# Designing a minibinder against a DUF4248 protein

The target was a DUF4248 domain-containing protein from Bacteroidota.

Target sequence: MKCITEIFLIKFLLTMFEIRSYTRKELAMLYFPKCLPAAAYMNFRRWMLEQKSADELLTKIHRKKILSKSEVKEIVDILGEP

Starting binder: SRAEKIREIMRDMRDTILAGVEGGIYPPEQIIRELREMRRYLERLARHMRNRKPLLEFIAAVAALIARVKKIERRLKRRQ

Here is the predicted structure of the unmutated complex.
Amino acid sequence: MKCITEIFLIKFLLTMFEIRSYTRKELAMLYFPKCLPAAAYMNFRRWMLEQKSADELLTKIHRKKILSKSEVKEIVDILGEP
Amino acid sequence: SRAEKIREIMRDMRDTILAGVEGGIYPPEQIIRELREMRRYLERLARHMRNRKPLLEFIAAVAALIARVKKIERRLKRRQ
């Protein structure tokens, strides 16, 4: 279960969303704010896998904990802003 | 506006957490721990941002909320 403080943190981060570096966990939670962290990442990865244009990007970011600004821009170009 | 939405989030956070602590829904020790963890995360984030003003305001709100929850905790312990 997501704690109350995390709910407000996510609301703040979504309001302040900009193309910048994020951890993979952070970005997944912005796209899936109602999910626990592990579920958010699984849903994010599943959604990306459904995108025809995403295979190369997913391979590139697979081992990365921290996503660069340019990688975040590529994700947003595919999925839209969270 | 974005600034108004952020102020609303800060007010809602304060009101929700204080009511929950006063009402016995949120254990004060646990909430203090969670708020401190959130503050540390936000402070690390602030070191890497150019336009930090809204983030610094949010950090200040979290710190003020920690202090208020601690005050409630002390009051409730005195009544036990």

All structures and binding effects here were computed, and none was measured.

## Helix 1 and helix 2

The first mutant changed the binder's isoleucine 17 to tyrosine and tyrosine 41 to valine, and it was predicted to bind far more weakly than the starting design. Ile17 had only grazed target Ile4 and Thr5, whereas Tyr41 had packed against target Leu9, Leu13 and Glu26 and hydrogen-bonded to that glutamate. The mutant could not be placed reliably on the target, leaving the cause uncertain.

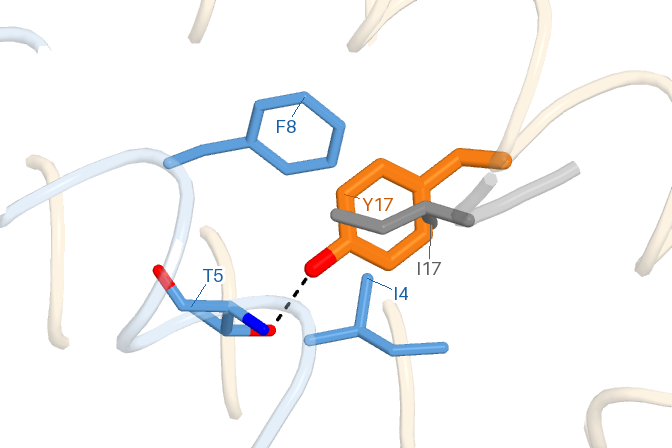
Isoleucine 17 to tyrosine, with the old side chain in gray, the new one in orange and target Ile4, Thr5 and Phe8 in blue. Throughout, dashed lines are the polar contacts of just the one model drawn; the discussion ignores those that don't recur across predictions.

Changing arginine 2 to glutamine outperformed the starting design in silico. In helix 1, the arginine had rested on target Thr15 and Met16. The glutamine hydrogen-bonded to the Thr15 backbone instead, and binder Asn51 gained a backbone hydrogen bond to target Glu18. A shorter, neutral amide probably fitted this edge better, and the mutant became the running best.

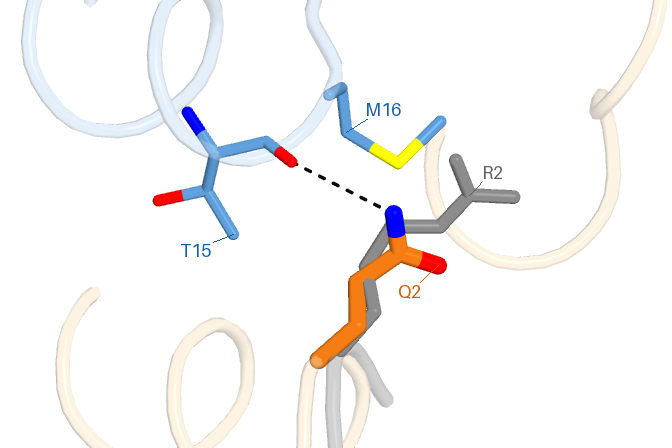
Arginine 2 to glutamine, beside target Thr15 and Met16.

With histidine 48 changed to valine and methionine 49 to alanine, the design was expected to be a weaker binder than the running best. Neither side chain at position 48 held a steady contact. Met49, in the loop after helix 2, had covered target Met16 and Glu18, while alanine only brushed Glu18, suggesting that the loop needed more bulk.

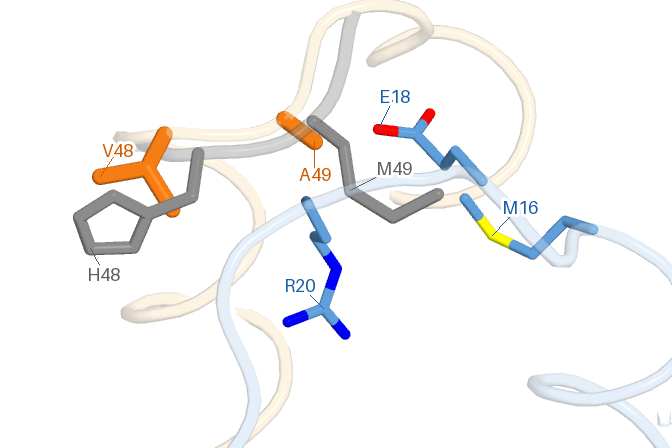
Methionine 49 to alanine and histidine 48 to valine, with target Met16, Glu18 and Arg20.

Isoleucine 6 to glutamine, paired with phenylalanine 58 to methionine, underperformed in silico. Gln6 added a hydrogen bond to target Thr15 but lost the isoleucine's contact with target Met16. In helix 3, Met58 still met target Phe12, though without an aromatic ring. The binder's loop also lost backbone hydrogen bonds to target Glu18, so several changes could have contributed.

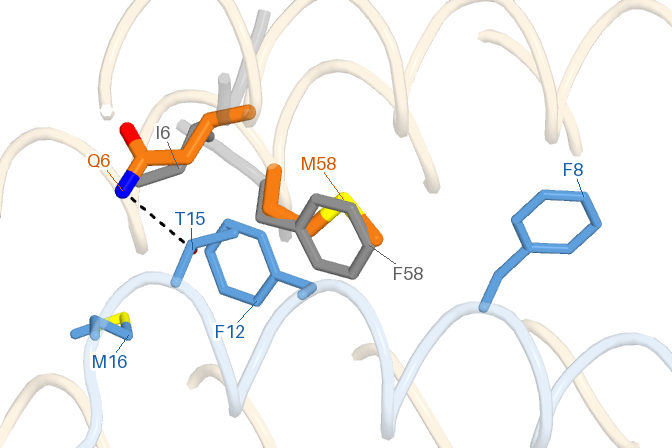
Isoleucine 6 to glutamine and phenylalanine 58 to methionine, with target Phe8, Phe12, Thr15 and Met16.

## Around target Phe8 and Leu9

Much weaker binding was predicted for lysine 5 to glutamate together with tyrosine 41 to isoleucine. Glu5 largely gave up the lysine's packing on target Thr15. Ile41 kept target Leu9 but reached neither Leu13 nor Glu26, as might be expected of a short side chain with no hydroxyl.

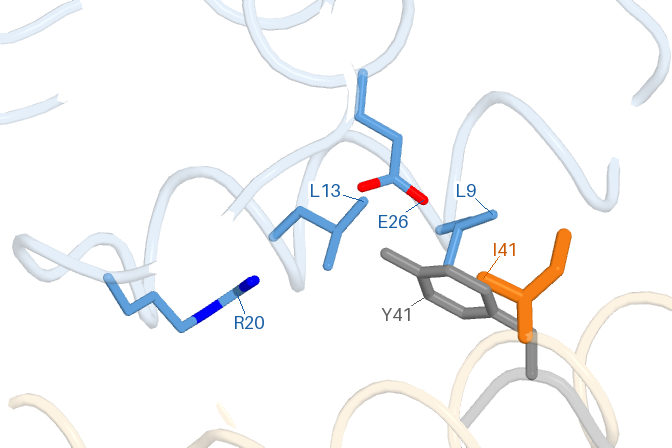
Tyrosine 41 to isoleucine, with target Leu9, Leu13, Arg20 and Glu26.

The mutant carrying methionine 13 to glutamine and phenylalanine 58 to tryptophan underperformed badly in silico. Gln13 put a polar group against target Phe8, where methionine had been. Trp58 spread from target Phe12 onto Phe8 and Leu9, while binder Leu42 lost its hold on target Leu9 and Phe12. The larger ring may have crowded out its neighbour.

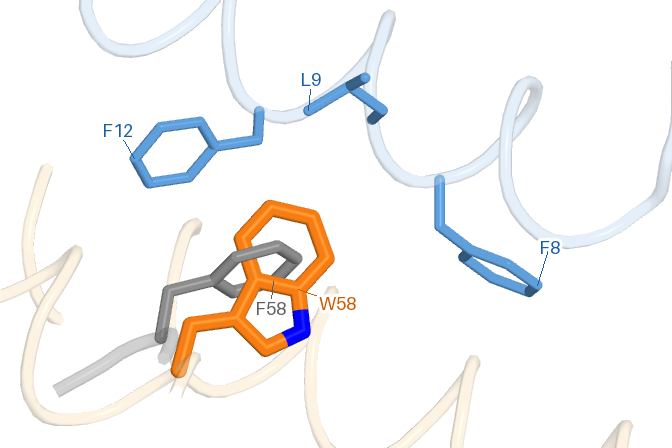
Phenylalanine 58 to tryptophan, with target Phe8, Leu9 and Phe12.

Methionine 38 to isoleucine plus tyrosine 41 to phenylalanine was expected to be a far weaker binder. Ile38 preserved the contacts with target Thr5 and Leu9. Phe41 stayed on target Leu9 and Leu13 but could not hydrogen-bond to Glu26. The missing hydroxyl was a plausible cause, although Tyr41 was never substituted alone.

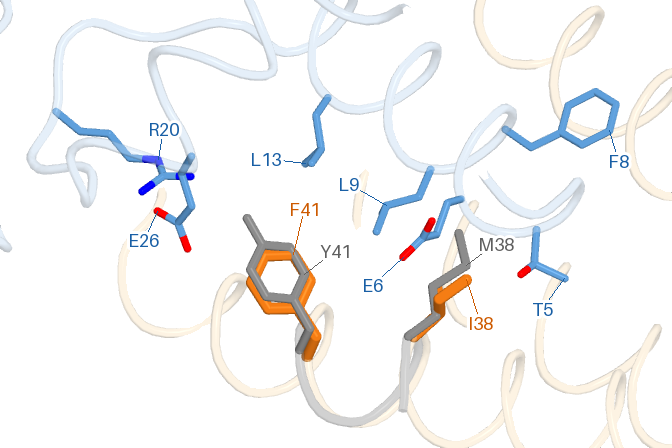
Tyrosine 41 to phenylalanine and methionine 38 to isoleucine, near target Thr5, Leu9, Leu13 and Glu26.

## The end of helix 2 and its neighbours

Substituting methionine 49 to phenylalanine and asparagine 51 to aspartate gave weaker predicted binding. Phe49 kept target Met16 and Glu18 and added Arg20. Asp51, however, lost the asparagine's backbone hydrogen bond to Glu18 and most of its packing on Met16, perhaps because its negative charge was repelled by the glutamate.

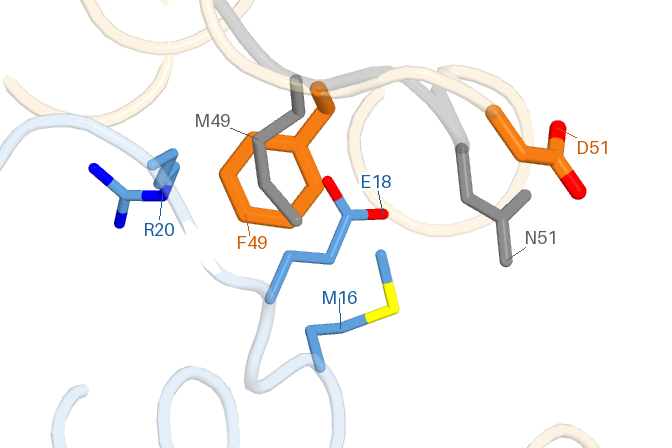
Methionine 49 to phenylalanine and asparagine 51 to aspartate, with target Met16, Glu18 and Arg20.

Leucine 45 to methionine with methionine 49 to alanine underperformed in silico. Met45 added target Leu13 to the leucine's contact with Arg20, but Ala49 left the target altogether. The binder's Arg50 and Asn51 lost contacts too, hinting at a looser loop.

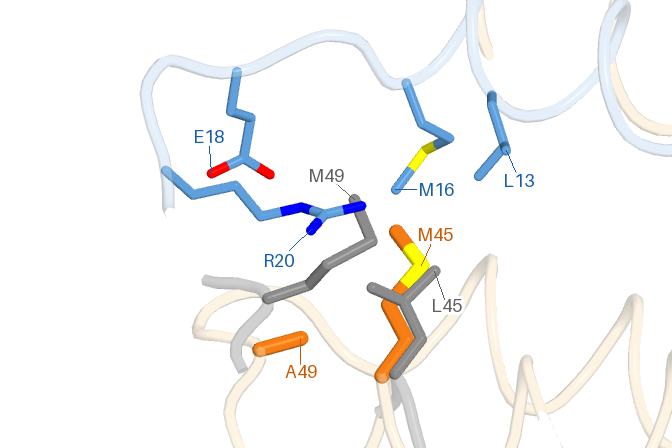
Leucine 45 to methionine and methionine 49 to alanine, with target Leu13, Met16, Glu18 and Arg20.

The next mutant combined isoleucine 9 to glutamine, leucine 45 to phenylalanine and leucine 55 to tyrosine, and it was predicted to bind more tightly. Gln9 retained the packing on target Lys11 and added hydrogen bonds to that residue's backbone and to target Thr15. Position 45 moved from target Arg20 to a hydrophobic patch of Leu13, Met29, Leu30 and Pro33, a natural partner for an aromatic ring. Tyr55, in helix 3, extended the leucine's coverage from target Phe12 to Met16. All three substitutions were carried into the running best.

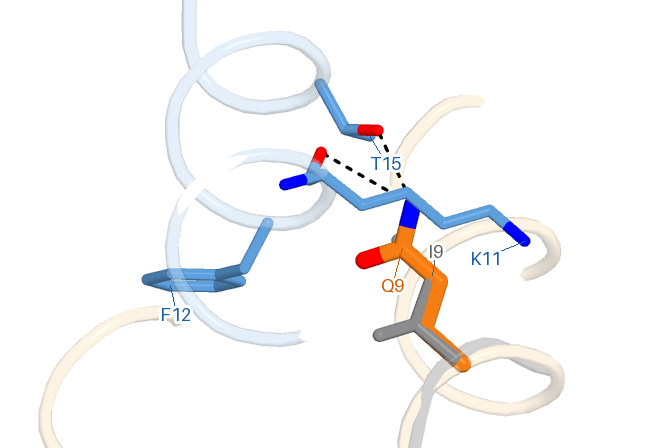
Isoleucine 9 to glutamine, with target Lys11, Phe12 and Thr15 and the old binder laid onto the new pose.

Glutamine 9 to tryptophan and methionine 38 to leucine together made for a much weaker predicted binder. Trp9 lay against target Lys11 and Phe12 but formed none of the glutamine's hydrogen bonds. Leu38 held target Leu9 and let go of Thr5. Extra bulk at position 9 apparently could not make up for these losses.

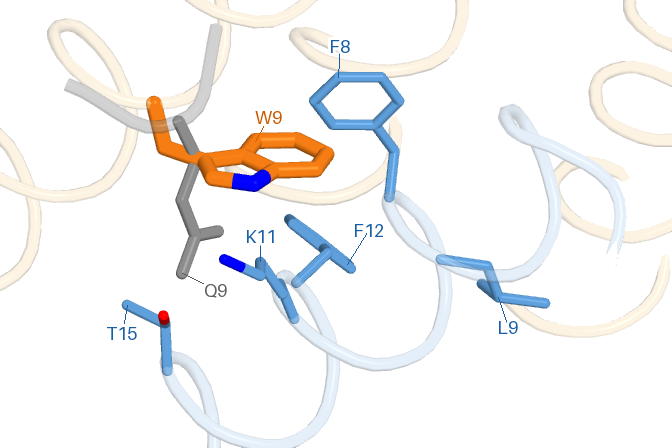
Glutamine 9 to tryptophan, with target Phe8, Leu9, Lys11, Phe12 and Thr15.

On its own, phenylalanine 45 to alanine underperformed the running best in silico. Contact with target Leu13, Met29, Leu30 and Pro33 vanished, leaving only a faint touch on Arg20. This single substitution supported the idea that the ring contributed by covering that patch.

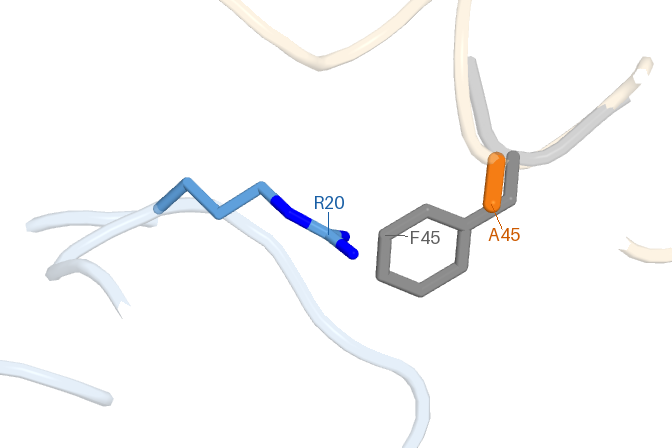
Phenylalanine 45 to alanine, with target Arg20 and the old binder laid onto the new pose.

Glutamate 34 to glycine with histidine 48 to valine was expected to be a stronger binder. Gly34 surrendered the glutamate's packing on target Cys3 and Thr5 and its hydrogen bond to Thr5. By now His48 sat against target Lys25, Met29 and Pro37, and valine kept these while adding Glu26. Binder Arg44 also gained a hydrogen bond to the backbone of target Lys34. Valine probably had a surface to fit here that it had lacked earlier, though the gain could not be assigned to either substitution. Both joined the running best.

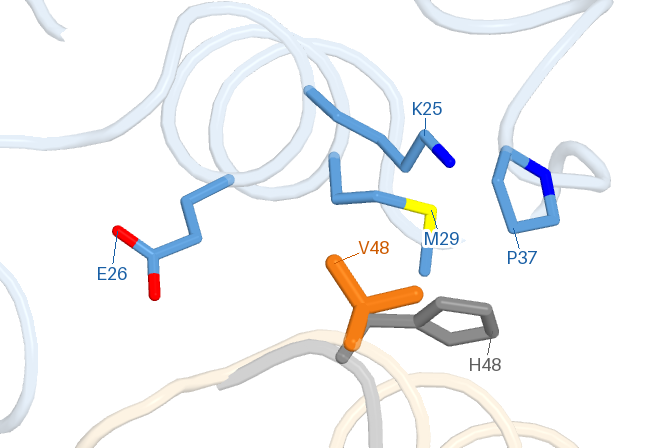
Histidine 48 to valine, with target Lys25, Glu26, Met29 and Pro37.

## The Phe12 patch and the surfaces around it

Leucine 42 to phenylalanine was predicted to bind far more weakly. This helix 2 position shifted from target Leu9 and Phe12 to Phe12 and Met16, and binder Gln9 and Arg44 lost their hydrogen bonds to the target backbone. The ring seemed too large for the site, disturbing contacts well beyond its own.

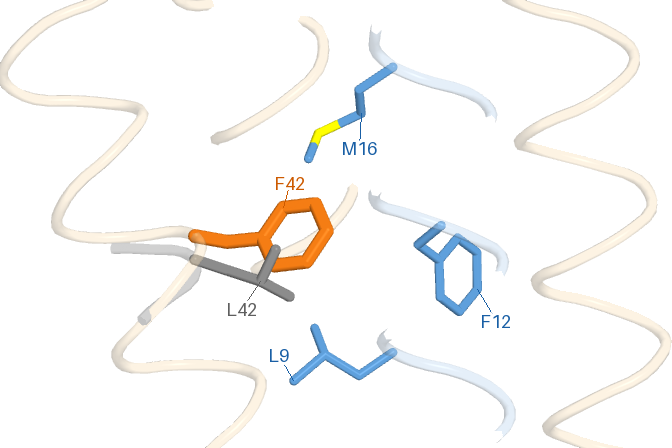
Leucine 42 to phenylalanine, with target Leu9, Phe12 and Met16.

Pairing leucine 42 to phenylalanine with arginine 50 to lysine also underperformed by a wide margin in silico. Phe42 shifted as before. In the loop, Lys50 kept the packing on target Thr23 and Glu26 and the backbone hydrogen bond to Glu26, but lost the arginine's salt bridge to it. Since Phe42 alone had caused a large drop, the lysine's share was unclear.

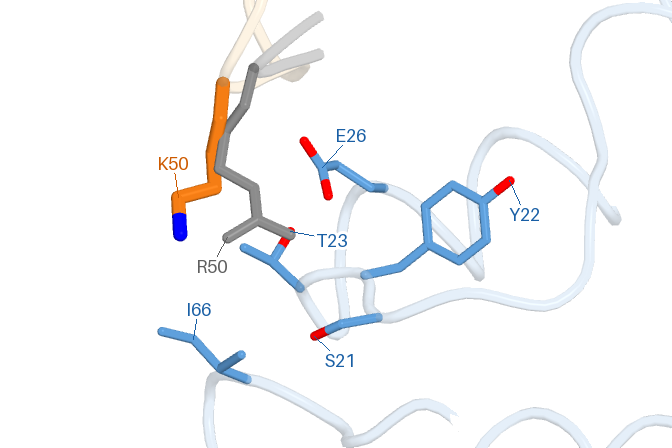
Arginine 50 to lysine, with target Ser21, Tyr22, Thr23, Glu26 and Ile66.

A mutant with methionine 49 to alanine, phenylalanine 58 to glutamine and arginine 68 to glutamate was expected to be a weaker binder. Met49 had come to lie on target Tyr22 and Glu26, and alanine retained only Glu26. Gln58 scarcely reached target Phe12, while position 68 had no stable contact in either form. Lost hydrophobic packing was the likeliest explanation.

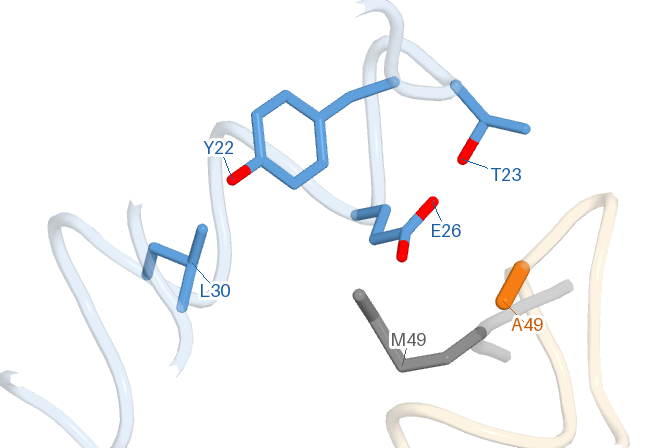
Methionine 49 to alanine, with target Tyr22, Thr23, Glu26 and Leu30.

Glutamate 43 to arginine left predicted binding essentially unchanged. Neither side chain engaged the target from this helix 2 position, which probably explained why reversing the charge mattered so little. The substitution was not kept.

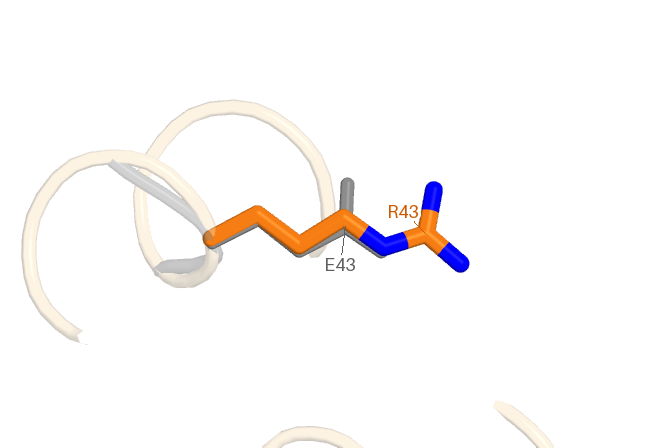
Glutamate 43 to arginine, with no target residue close enough to be drawn.

Isoleucine 6 to asparagine with aspartate 12 to glutamate performed about the same as the running best in silico. Asn6 traded firm packing on target Phe12 for glancing contacts, and binder Gln2 and Gln9 lost some hydrogen bonds. The longer Glu12 packed on target Phe8, which aspartate had barely reached, and formed a salt bridge with target Lys11. Gains and losses may have cancelled, and neither substitution was retained.

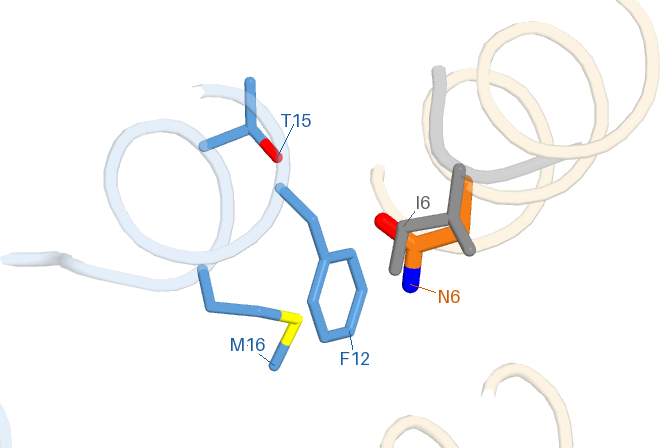
Isoleucine 6 to asparagine, with target Phe12, Thr15 and Met16.

Valine 48 to alanine gave a mutant predicted to bind much more weakly. Alanine kept target Met29 but lost Lys25, Glu26 and Pro37, and the binder's nearby Arg44, Met49 and Arg50 all shed contacts. Valine's branched side chain appeared to seat this whole end of helix 2.

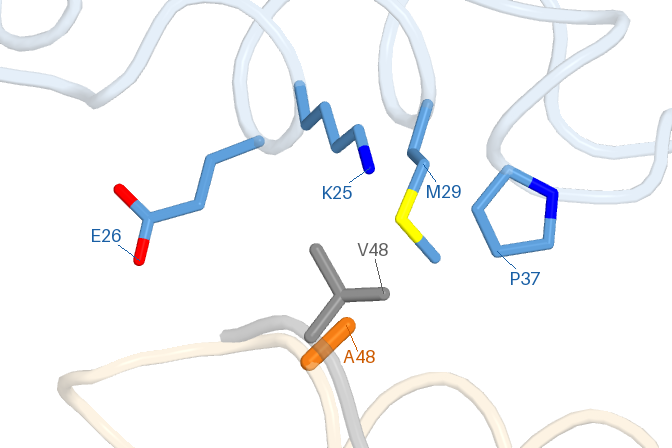
Valine 48 to alanine, with target Lys25, Glu26, Met29 and Pro37.

## What the target wants from a binder

The best design overall carried Gln2, Gln9, Gly34, Phe45, Val48 and Tyr55. It had a confidently modelled interface and was predicted to bind far more tightly than the starting design.

Final binder: SQAEKIREQMRDMRDTILAGVEGGIYPPEQIIRGLREMRRYLERFARVMRNRKPYLEFIAAVAALIARVKKIERRLKRRQ

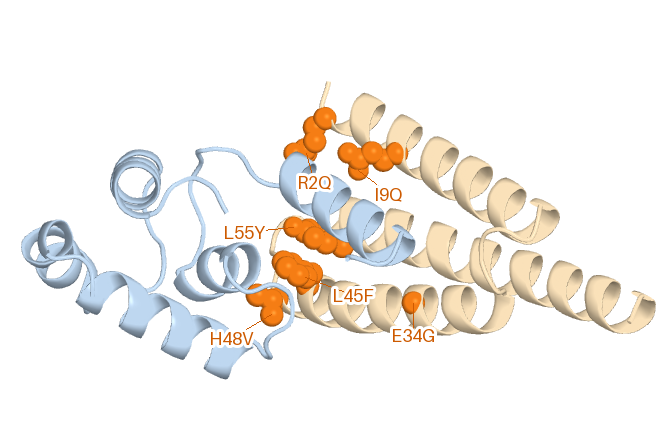
The final complex, with the target in pale blue, the binder in pale orange and the side chains that differ from the start as orange spheres.

The predictions favored closely fitted hydrophobic side chains over target Phe8, Leu9 and Phe12, supplied by binder Met13, Met38, Leu42 and Phe58, with Tyr55 extending to target Met16. They also favored an aromatic ring at position 45 and valine at 48 for the patch around target Met29. Along the edge near target Thr15, neutral amides at positions 2 and 9 provided hydrogen bonds.

The evidence was clearest for positions 2, 42, 45 and 48, where single substitutions changed the outcome. Tyr41, Met49 and Phe58 also looked worth keeping, as did Arg50 with its salt bridge to target Glu26, but these were only ever changed alongside other residues. The predictions argued against phenylalanine at 42, alanine at 45 or 48 and, less directly, alanine at 49 or tryptophan at 9 or 58. Position 43 tolerated either charge.